The starting design is a nanobody directed at a DUF1292 domain-containing protein from Eubacteriales, and the target sequence may represent a single domain of that protein.

Target sequence: MEEGTVVYYLDEDAVHSGRVIDVTPENGGFTFSIDSYGACEGPYVIASGQIGKTVFFSEKEAEDRLGI

Starting design: QVQLVETGGGLVQAGGSLRLSCAASGRTFSDYVMAWFRQAPGTEREFVALILNGGKAYYADSVKGRFVISRDNDKNMAYLQMNSLKSEDTAIYYCGAVEFSSLFLGANRRDYDYWGQGTQVTVSS

This is the structural model for those sequences.
């Protein structure tokens, strides 16, 4: 995964999109953030294990996960 | 299953320091993201800091430059070094944990599966 990659993610039963930023290696994978993620308090740190569960590389995959 | 116990809270004068400890029980501590949250009366539990299983740390803006989170995977411990304490830091401090593979945001209390009982920190002016 490279910074700037467009990803699609699930939040509140909807598909959202944004660009990957702050890719950081970690034990067991890596972490990243998404530049368009909503205004919540504090850091937005996503583990690579969420890829294929709540974060996807295509809108179609994300929509299929929700069953739409 | 993980059990967490916080220690090190107490009464301290403004400008002082405290170090909180979080002892974890259970296997595979090194697989967990550890965090500190705090709760003042009449408020919701608020993010303070988190530390990834590899040691990278993130902080709430209100504590950056004053607090340092750390971990010792050999001892199953996480720590919060609290410096330059202010009266607004008065709260019950909670240690939280979640498996790294399940981390989604890190700053939301709902991101964490396990919690300790809390330790009171009181900063007097």
């Amino acid at each position: 995964m490279e910074e700037g990659t467009v990803v699609y993610y699930l939040d509140e039963d909807a598909v959202h999109s944004g660009r990957v930023i702050d890719v950081t290696p970690e034990n067991g994978g890596f972490t990243f953030s998404i530049d368009s993620y909503g205004a919540c308090e504090g850091p937005y740190v996503i583990a690579s294990g969420q890829i294929g569960k709540t974060v996807f590389f295509s809108e179609k995959e994300a929509e299929d996960r929700l069953g739409i | 299953q993980v059990q967490l116990v916080e220690t090190g809270g107490g009464l301290v004068q403004a400008g002082g320091s405290l170090r909180l400890s979080c002892a974890a029980s259970g296997r595979t501590f090194s697989d967990y993201v550890m965090a500190w949250f705090r709760q003042a009366p009449g408020t919701e539990r608020e993010f303070v800091a988190l530390i990834l299983n590899g040691g990278k740390a993130y902080y709430a803006d209100s504590v950056k430059g004053r607090f340092v989170i750390s971990r010792d995977n050999d001892k199953n411990m996480a720590y919060l070094q609290m410096n330059s304490l202010k009266s607004e830091d008065t709260a019950i401090y909670y240690c939280g944990a979640v498996e790294f593979s399940s981390l989604f945001l890190g700053a939301n209390r709902r991101d964490y599966d396990y919690w300790g009982q809390g330790t009171q920190v009181t900063v007097s002016s």

Residues are numbered sequentially along each chain, without an antibody numbering scheme. All structures and outcomes described here are computed: binding effects are predicted from modelled interfaces, and none is measured.

The binder's CDR3 lies along a target strand, with Leu103 and Leu105 forming backbone hydrogen bonds to target Ala47 and Val45. Around this pairing, binder Phe104 rests against target Ile46, Gln50 and Thr54, and binder Phe100 against Glu26, Thr31 and Ala47. CDR2 meets the target stretch from Thr24 to Thr31, while its Tyr58 and the framework residue Phe47 contact target Pro43. Each candidate carries mutations in the binder and is compared with the working design, the best one up to that point.

## Asn53Gly + Ser101Asp

Asn53Gly + Ser101Asp leaves predicted binding about the same. In CDR2, glycine gives up the hydrogen bond from Asn53 to the backbone of target Asn27. In CDR3, Ser101 only grazes the target, whereas Asp101 hydrogen-bonds through its backbone to target Gln50. The loss and gain may cancel, or both may be minor. The starting design remains the working design.

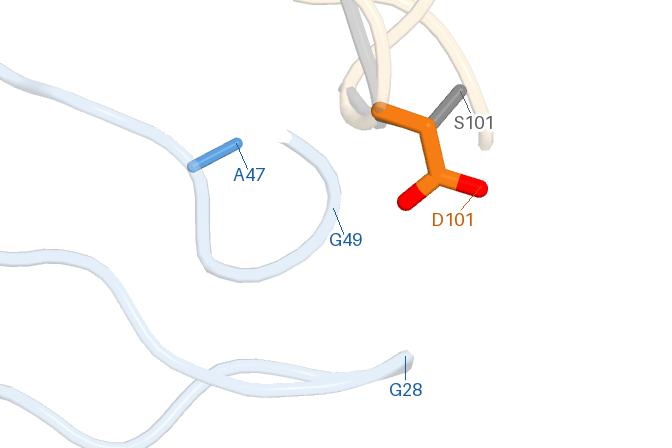
Ser101Asp near target Gly28, Ala47 and Gly49, with the old side chain in gray, the new one in orange and target residues in blue. Throughout, dashed lines are the polar contacts of just the one model drawn; some don't hold up in repeat predictions, and the text doesn't count them.

## Asn108Lys

With Asn108Lys, the candidate performs about as well in silico as the working design. Asn108 in CDR3 has no stable partner, while lysine forms salt bridges with target Asp11 and Glu12 and lies against Tyr44. Binder Lys56 and Tyr58 also engage target Asp22, and binder Leu105 trades target Tyr37 for Ile46. A positive charge suits this acidic patch, so the contacts do not explain the lack of benefit. The mutation is not kept.

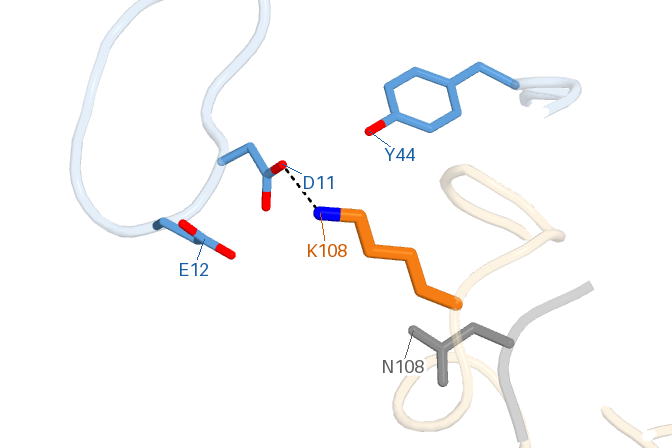
Asn108Lys beside target Asp11, Glu12 and Tyr44.

## Leu50Tyr + Leu105Phe

Leu50Tyr + Leu105Phe gives a poorer predicted binder. Before the change, Leu50 in CDR2 only brushes target Pro43, while Leu105 pairs with Val45 and lies against Tyr37 and Tyr44. The candidate cannot be placed reliably on the target, so its new contacts are unknown. The larger rings may crowd the strand pairing, but neither can be blamed individually, and both are dropped.

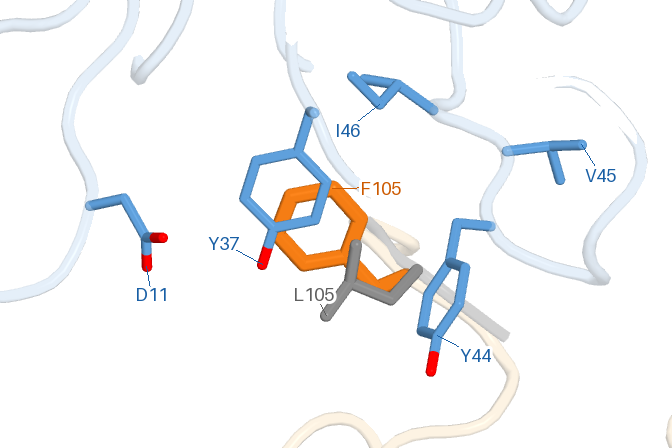
Leu105Phe with target Asp11, Tyr37, Tyr44, Val45 and Ile46.

## Asn108Lys + Asp111Asn

Asn108Lys + Asp111Asn outperforms the working design in silico by a wide margin. Lys108 again forms salt bridges with target Asp11 and Glu12, while position 111 in CDR3 has no steady contact as either aspartate or asparagine. Binder Lys56 and Tyr58 again engage target Asp22, binder Leu50 meets Val45, and binder Leu105 leaves Tyr37.

Since Asn108Lys alone makes no clear difference, Asp111Asn accounts for the gain when the lysine is present. Removing a negative charge plausibly relieves repulsion from the acidic patch, which requires no direct contact. Whether it would help without the lysine is untested. Both mutations enter the working design.

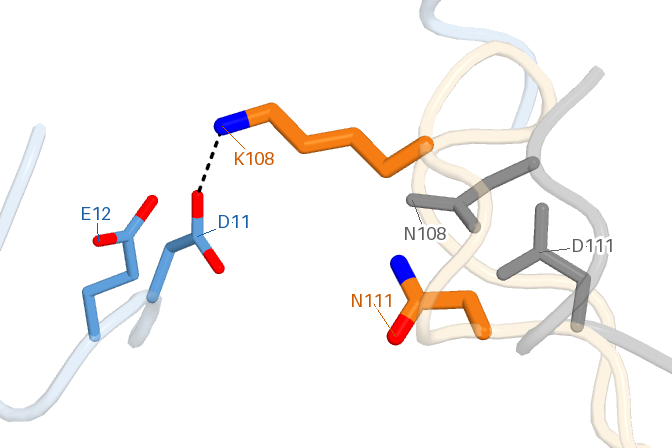
Asn108Lys + Asp111Asn with target Asp11 and Glu12.

## Ser101Asp

Ser101Asp by itself yields a comparable predicted binder. In the current working design, Ser101 already hydrogen-bonds to target Gln50 through its backbone, and aspartate does the same. An interaction made by the main chain probably depends little on which of these side chains is attached. Serine stays.

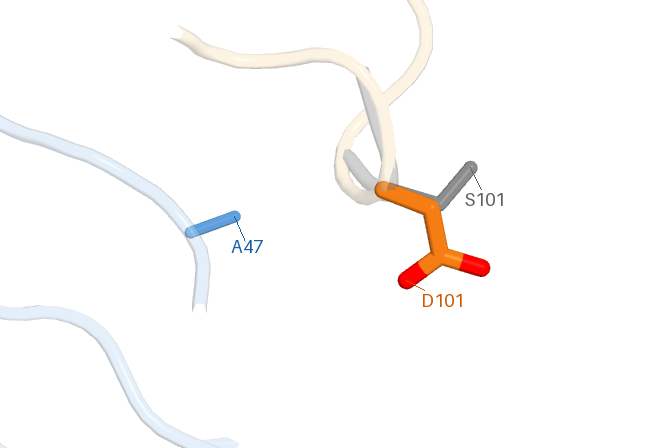
Ser101Asp next to target Ala47.

## Leu103Trp + Arg110His

The candidate carrying Leu103Trp + Arg110His is expected to be a much weaker binder. In the working design, Leu103 lies against target Val45 and Ile46 and pairs with the backbone of Ala47, while Arg110 forms a salt bridge with target Asp11. No trustworthy binding arrangement emerges after these CDR3 changes. Tryptophan adds bulk at the paired strand and histidine is mostly uncharged at neutral pH, so either could be responsible. Neither is retained.

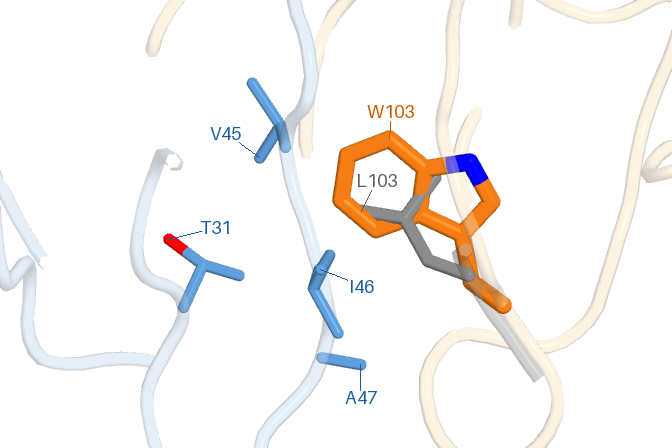
Leu103Trp with target Thr31, Val45, Ile46 and Ala47.

## Gly106Thr

Gly106Thr underperforms in silico. Gly106 in CDR3 makes a main-chain hydrogen bond with target Val45. Threonine instead uses its side chain to bond to the backbone of Pro43 and Val45, and also presses against Val45. Binder Ala107 gains contact with target Tyr44, but binder Leu50 loses Val45, and Leu52 loses Glu26 and Thr31. A branched side chain here appears to disturb the strand pairing and displace CDR2, so glycine is retained.

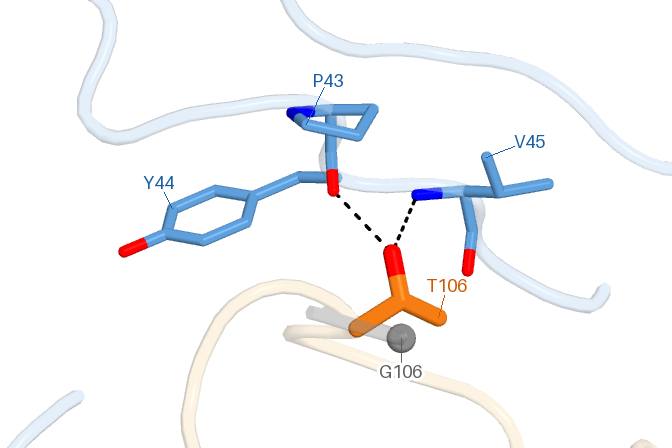
Gly106Thr beside target Pro43, Tyr44 and Val45.

## Leu52Gln

Leu52Gln produces a far poorer predicted binder. Leu52 in CDR2 nestles against target Glu26 and Thr31. Glutamine stays in contact with Thr31 and adds a hydrogen bond to it, but loses Glu26, and binder Leu103 loses target Ile46. The site seems to favor nonpolar packing, with the new bond perhaps failing to repay the cost of taking an amide out of water. The working design keeps leucine.

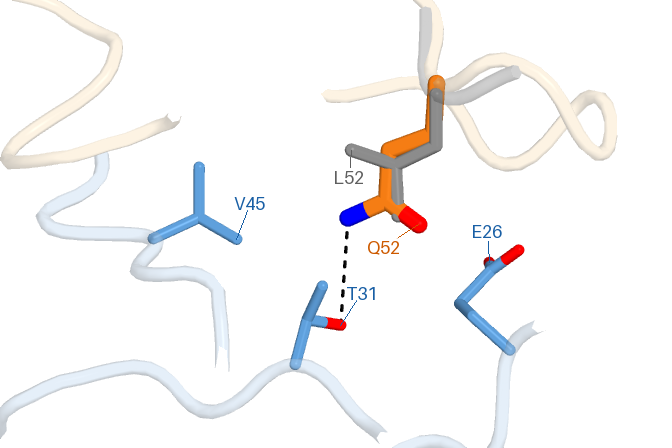
Leu52Gln with target Glu26, Thr31 and Val45.

## Tyr59Gln

Predicted binding is essentially unchanged by Tyr59Gln. Tyr59 in CDR2 has only a glancing contact with target Pro43, and glutamine has no persistent contact. The position appears peripheral to the interface, and the mutation is not carried forward.

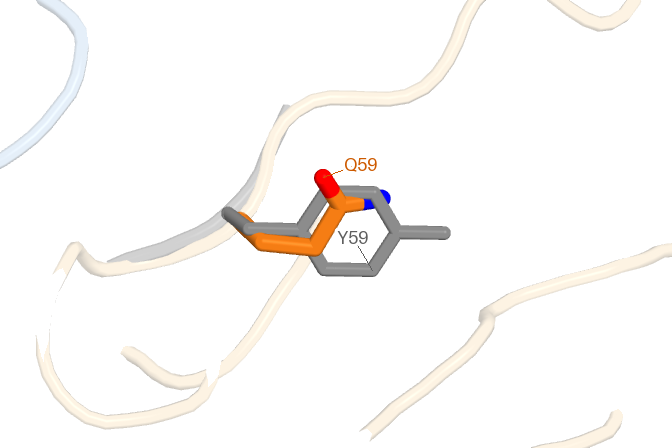
Tyr59Gln, with no target residue close enough to be drawn.

## Lys56His

Lys56His is expected to be a weaker binder than the working design. Lys56 in CDR2 forms a salt bridge with target Asp22 and a hydrogen bond with Thr24. Histidine merely leans on Thr24, and binder Tyr58 also loses its hydrogen bond to Asp22. The shorter, mostly neutral side chain probably cannot sustain this polar network. Lysine remains in place.

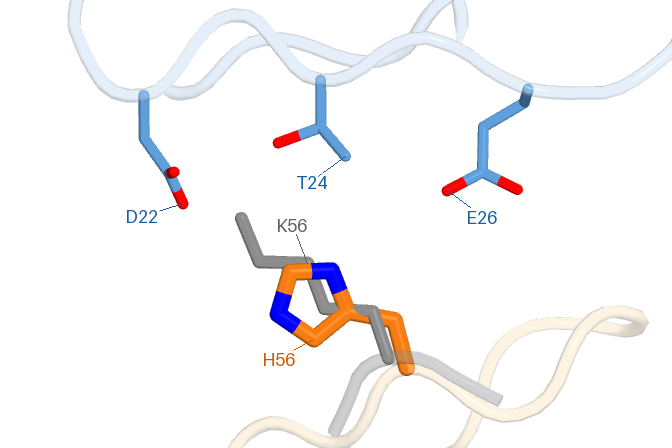
Lys56His near target Asp22, Thr24 and Glu26.

## Leu103Trp

On its own, Leu103Trp greatly underperforms in silico. Leucine contacts target Val45 and Ile46 while its backbone pairs with Ala47, but with tryptophan the complex again cannot be modelled with confidence. The indole ring is probably too large for this site. This mutation is enough to explain the result of Leu103Trp + Arg110His, leaving the effect of the histidine unknown. Leucine is kept.

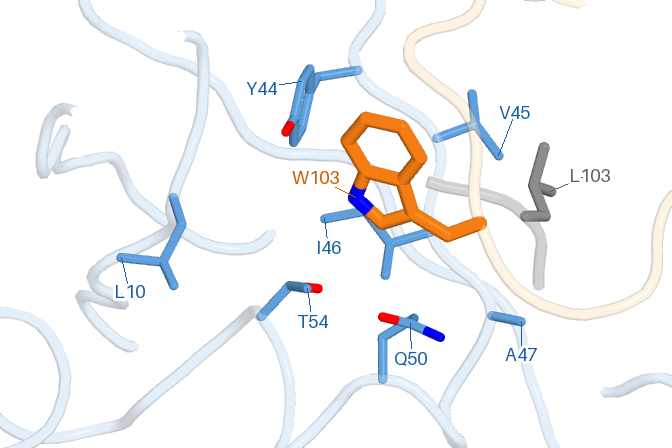
Leu103Trp among target Leu10, Tyr44, Val45, Ile46, Ala47, Gln50 and Thr54.

## Phe104Leu

Phe104Leu makes the candidate a much poorer predicted binder. In the working design, this CDR3 phenylalanine sits among target Tyr9, Ile46, Gln50, Thr54 and Val55. Leucine no longer reaches Tyr9 or Val55, and binder Leu103 loses Ile46. Hydrophobic character alone seems insufficient, as the pocket apparently needs the size and flat face of the ring. The mutation is discarded.

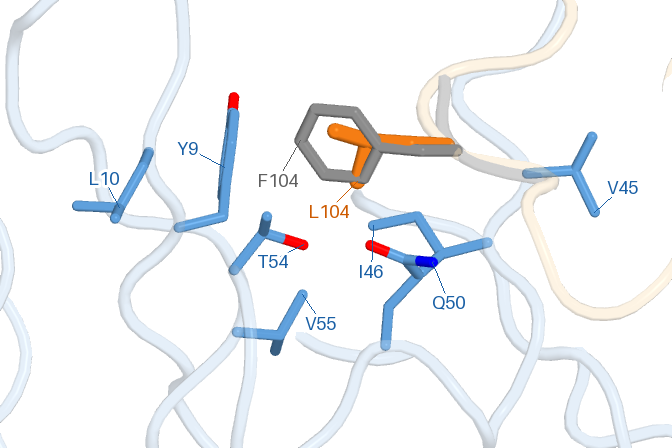
Phe104Leu with target Tyr9, Leu10, Val45, Ile46, Gln50, Thr54 and Val55.

## Leu50Tyr + Lys56Arg

Leu50Tyr + Lys56Arg underperforms the working design in silico. Tyr50 replaces leucine's nonpolar contact with target Val45 by hydrogen bonds to the backbone of Pro43 and Val45, and rests on Pro43. Arg56 stays against target Thr24 but abandons lysine's bonds to it and to Asp22, forming a salt bridge with Glu26 and a hydrogen bond with Thr31.

Elsewhere, binder Gly54 and Leu105 gain target Glu26 and Tyr37, respectively, while binder Leu52, Tyr58 and Leu103 lose Thr31, Asp22 and Ile46. As with Lys56His, loss of the Asp22 network may contribute, although the effects of these mutations cannot be separated. Neither is adopted.

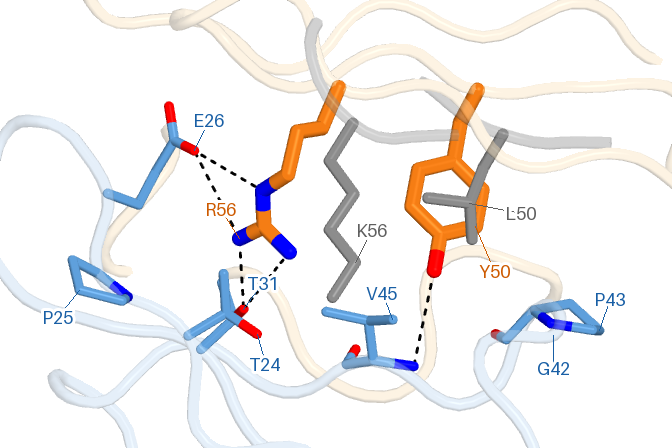
Leu50Tyr + Lys56Arg with target Thr24, Pro25, Glu26, Thr31, Gly42, Pro43 and Val45.

## Asn111Tyr

Asn111Tyr gives a better predicted binder. Asparagine has no steady partner, whereas tyrosine both lies against target Asp11 and hydrogen-bonds to it. The backbone bond to target Gln50 moves from binder Ser101 to Ser102, and binder Leu52 loses target Thr31. Tyrosine likely helps because it is long enough to reach the acidic patch while remaining uncharged. It joins the working design.

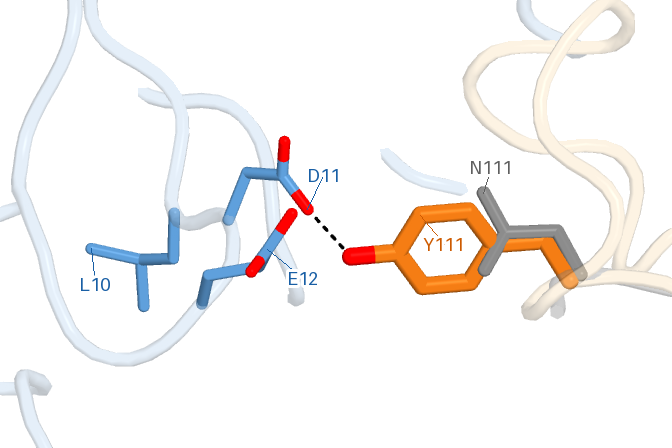
Asn111Tyr beside target Leu10, Asp11 and Glu12.

## Ala107Phe

With Ala107Phe, the candidate is expected to be a stronger binder. Ala107 in CDR3 touches target Gly42 and Pro43 and forms a main-chain hydrogen bond with Pro43. Phenylalanine preserves these interactions and extends to Glu41 and Tyr44. The bond to target Gln50 returns to binder Ser101, and binder Leu103 loses target Ile46. The ring appears to cover more of the target loop without upsetting the backbone pairing, and it is carried forward.

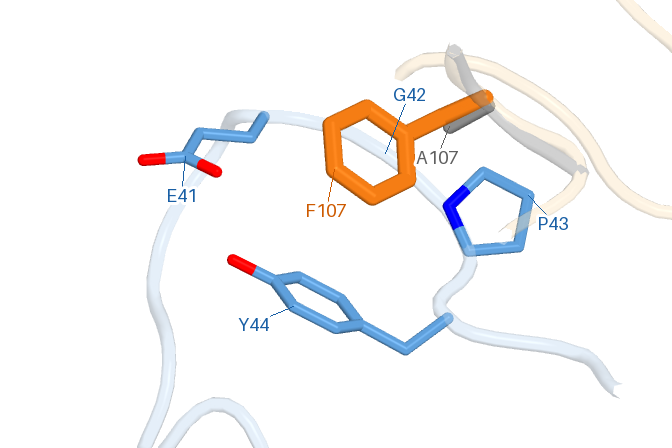
Ala107Phe with target Glu41, Gly42, Pro43 and Tyr44.

## Asn53Asp

Asn53Asp results in a poorer predicted binder. Asn53 now only skims target Asn27, and aspartate has no stable contact. The bond to target Gln50 shifts back to binder Ser102, and binder Leu103 regains target Ile46. These small changes do not explain the decline. Because glycine is tolerated here alongside Ser101Asp, the added negative charge near target Glu26 is a plausible cause. Asparagine stays.

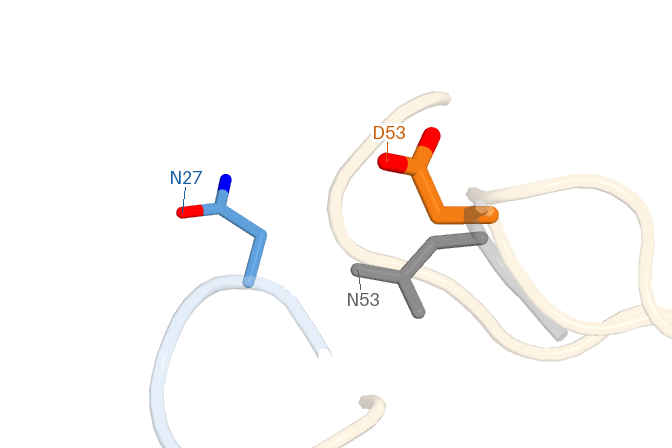
Asn53Asp next to target Asn27.

## The resulting design and the target's preferences

The best design overall carries Ala107Phe + Asn108Lys + Asp111Tyr relative to the start. It is expected to be a much stronger binder than the starting design, and its interface is modelled with confidence.

Final design: QVQLVETGGGLVQAGGSLRLSCAASGRTFSDYVMAWFRQAPGTEREFVALILNGGKAYYADSVKGRFVISRDNDKNMAYLQMNSLKSEDTAIYYCGAVEFSSLFLGFKRRYYDYWGQGTQVTVSS

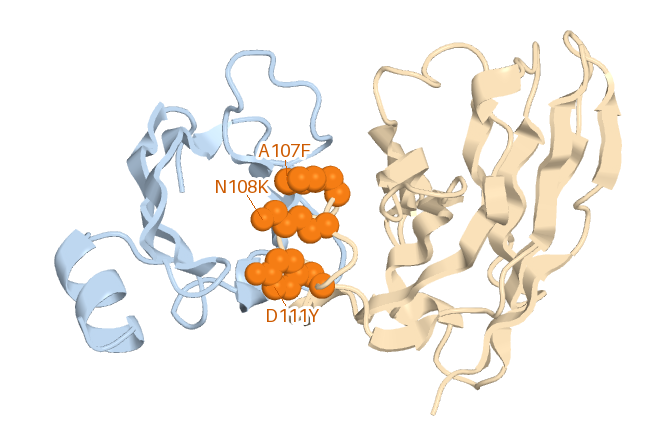
The whole final complex, with the target in pale blue, the binder in pale orange and side chains that differ from the start as orange spheres.

The predictions favor a CDR3 whose backbone pairs with target Pro43, Val45 and Ala47 through binder positions 103, 105, 106 and 107. Leucine suits 103 and glycine suits 106, while phenylalanine is preferred at 104, in the pocket around target Ile46 and Val55, and at 107, against the loop from Glu41 to Tyr44. Leu105 and Phe100 supply further nonpolar contact, though neither is varied alone. At target Asp11 and Glu12, the favored combination is binder Lys108 and Arg110 with an uncharged residue at 111, preferably tyrosine.

In CDR2, the predictions favor nonpolar leucine at 52 and lysine at 56, which joins Tyr58 in holding target Asp22. Binder positions 59 and 101 tolerate the substitutions tried. The changes to avoid are added bulk at 103 or 106, a smaller side chain at 104, a polar one at 52, loss of the Asp22 interactions, and negative charge at 53 or 111, near the target's acidic loops.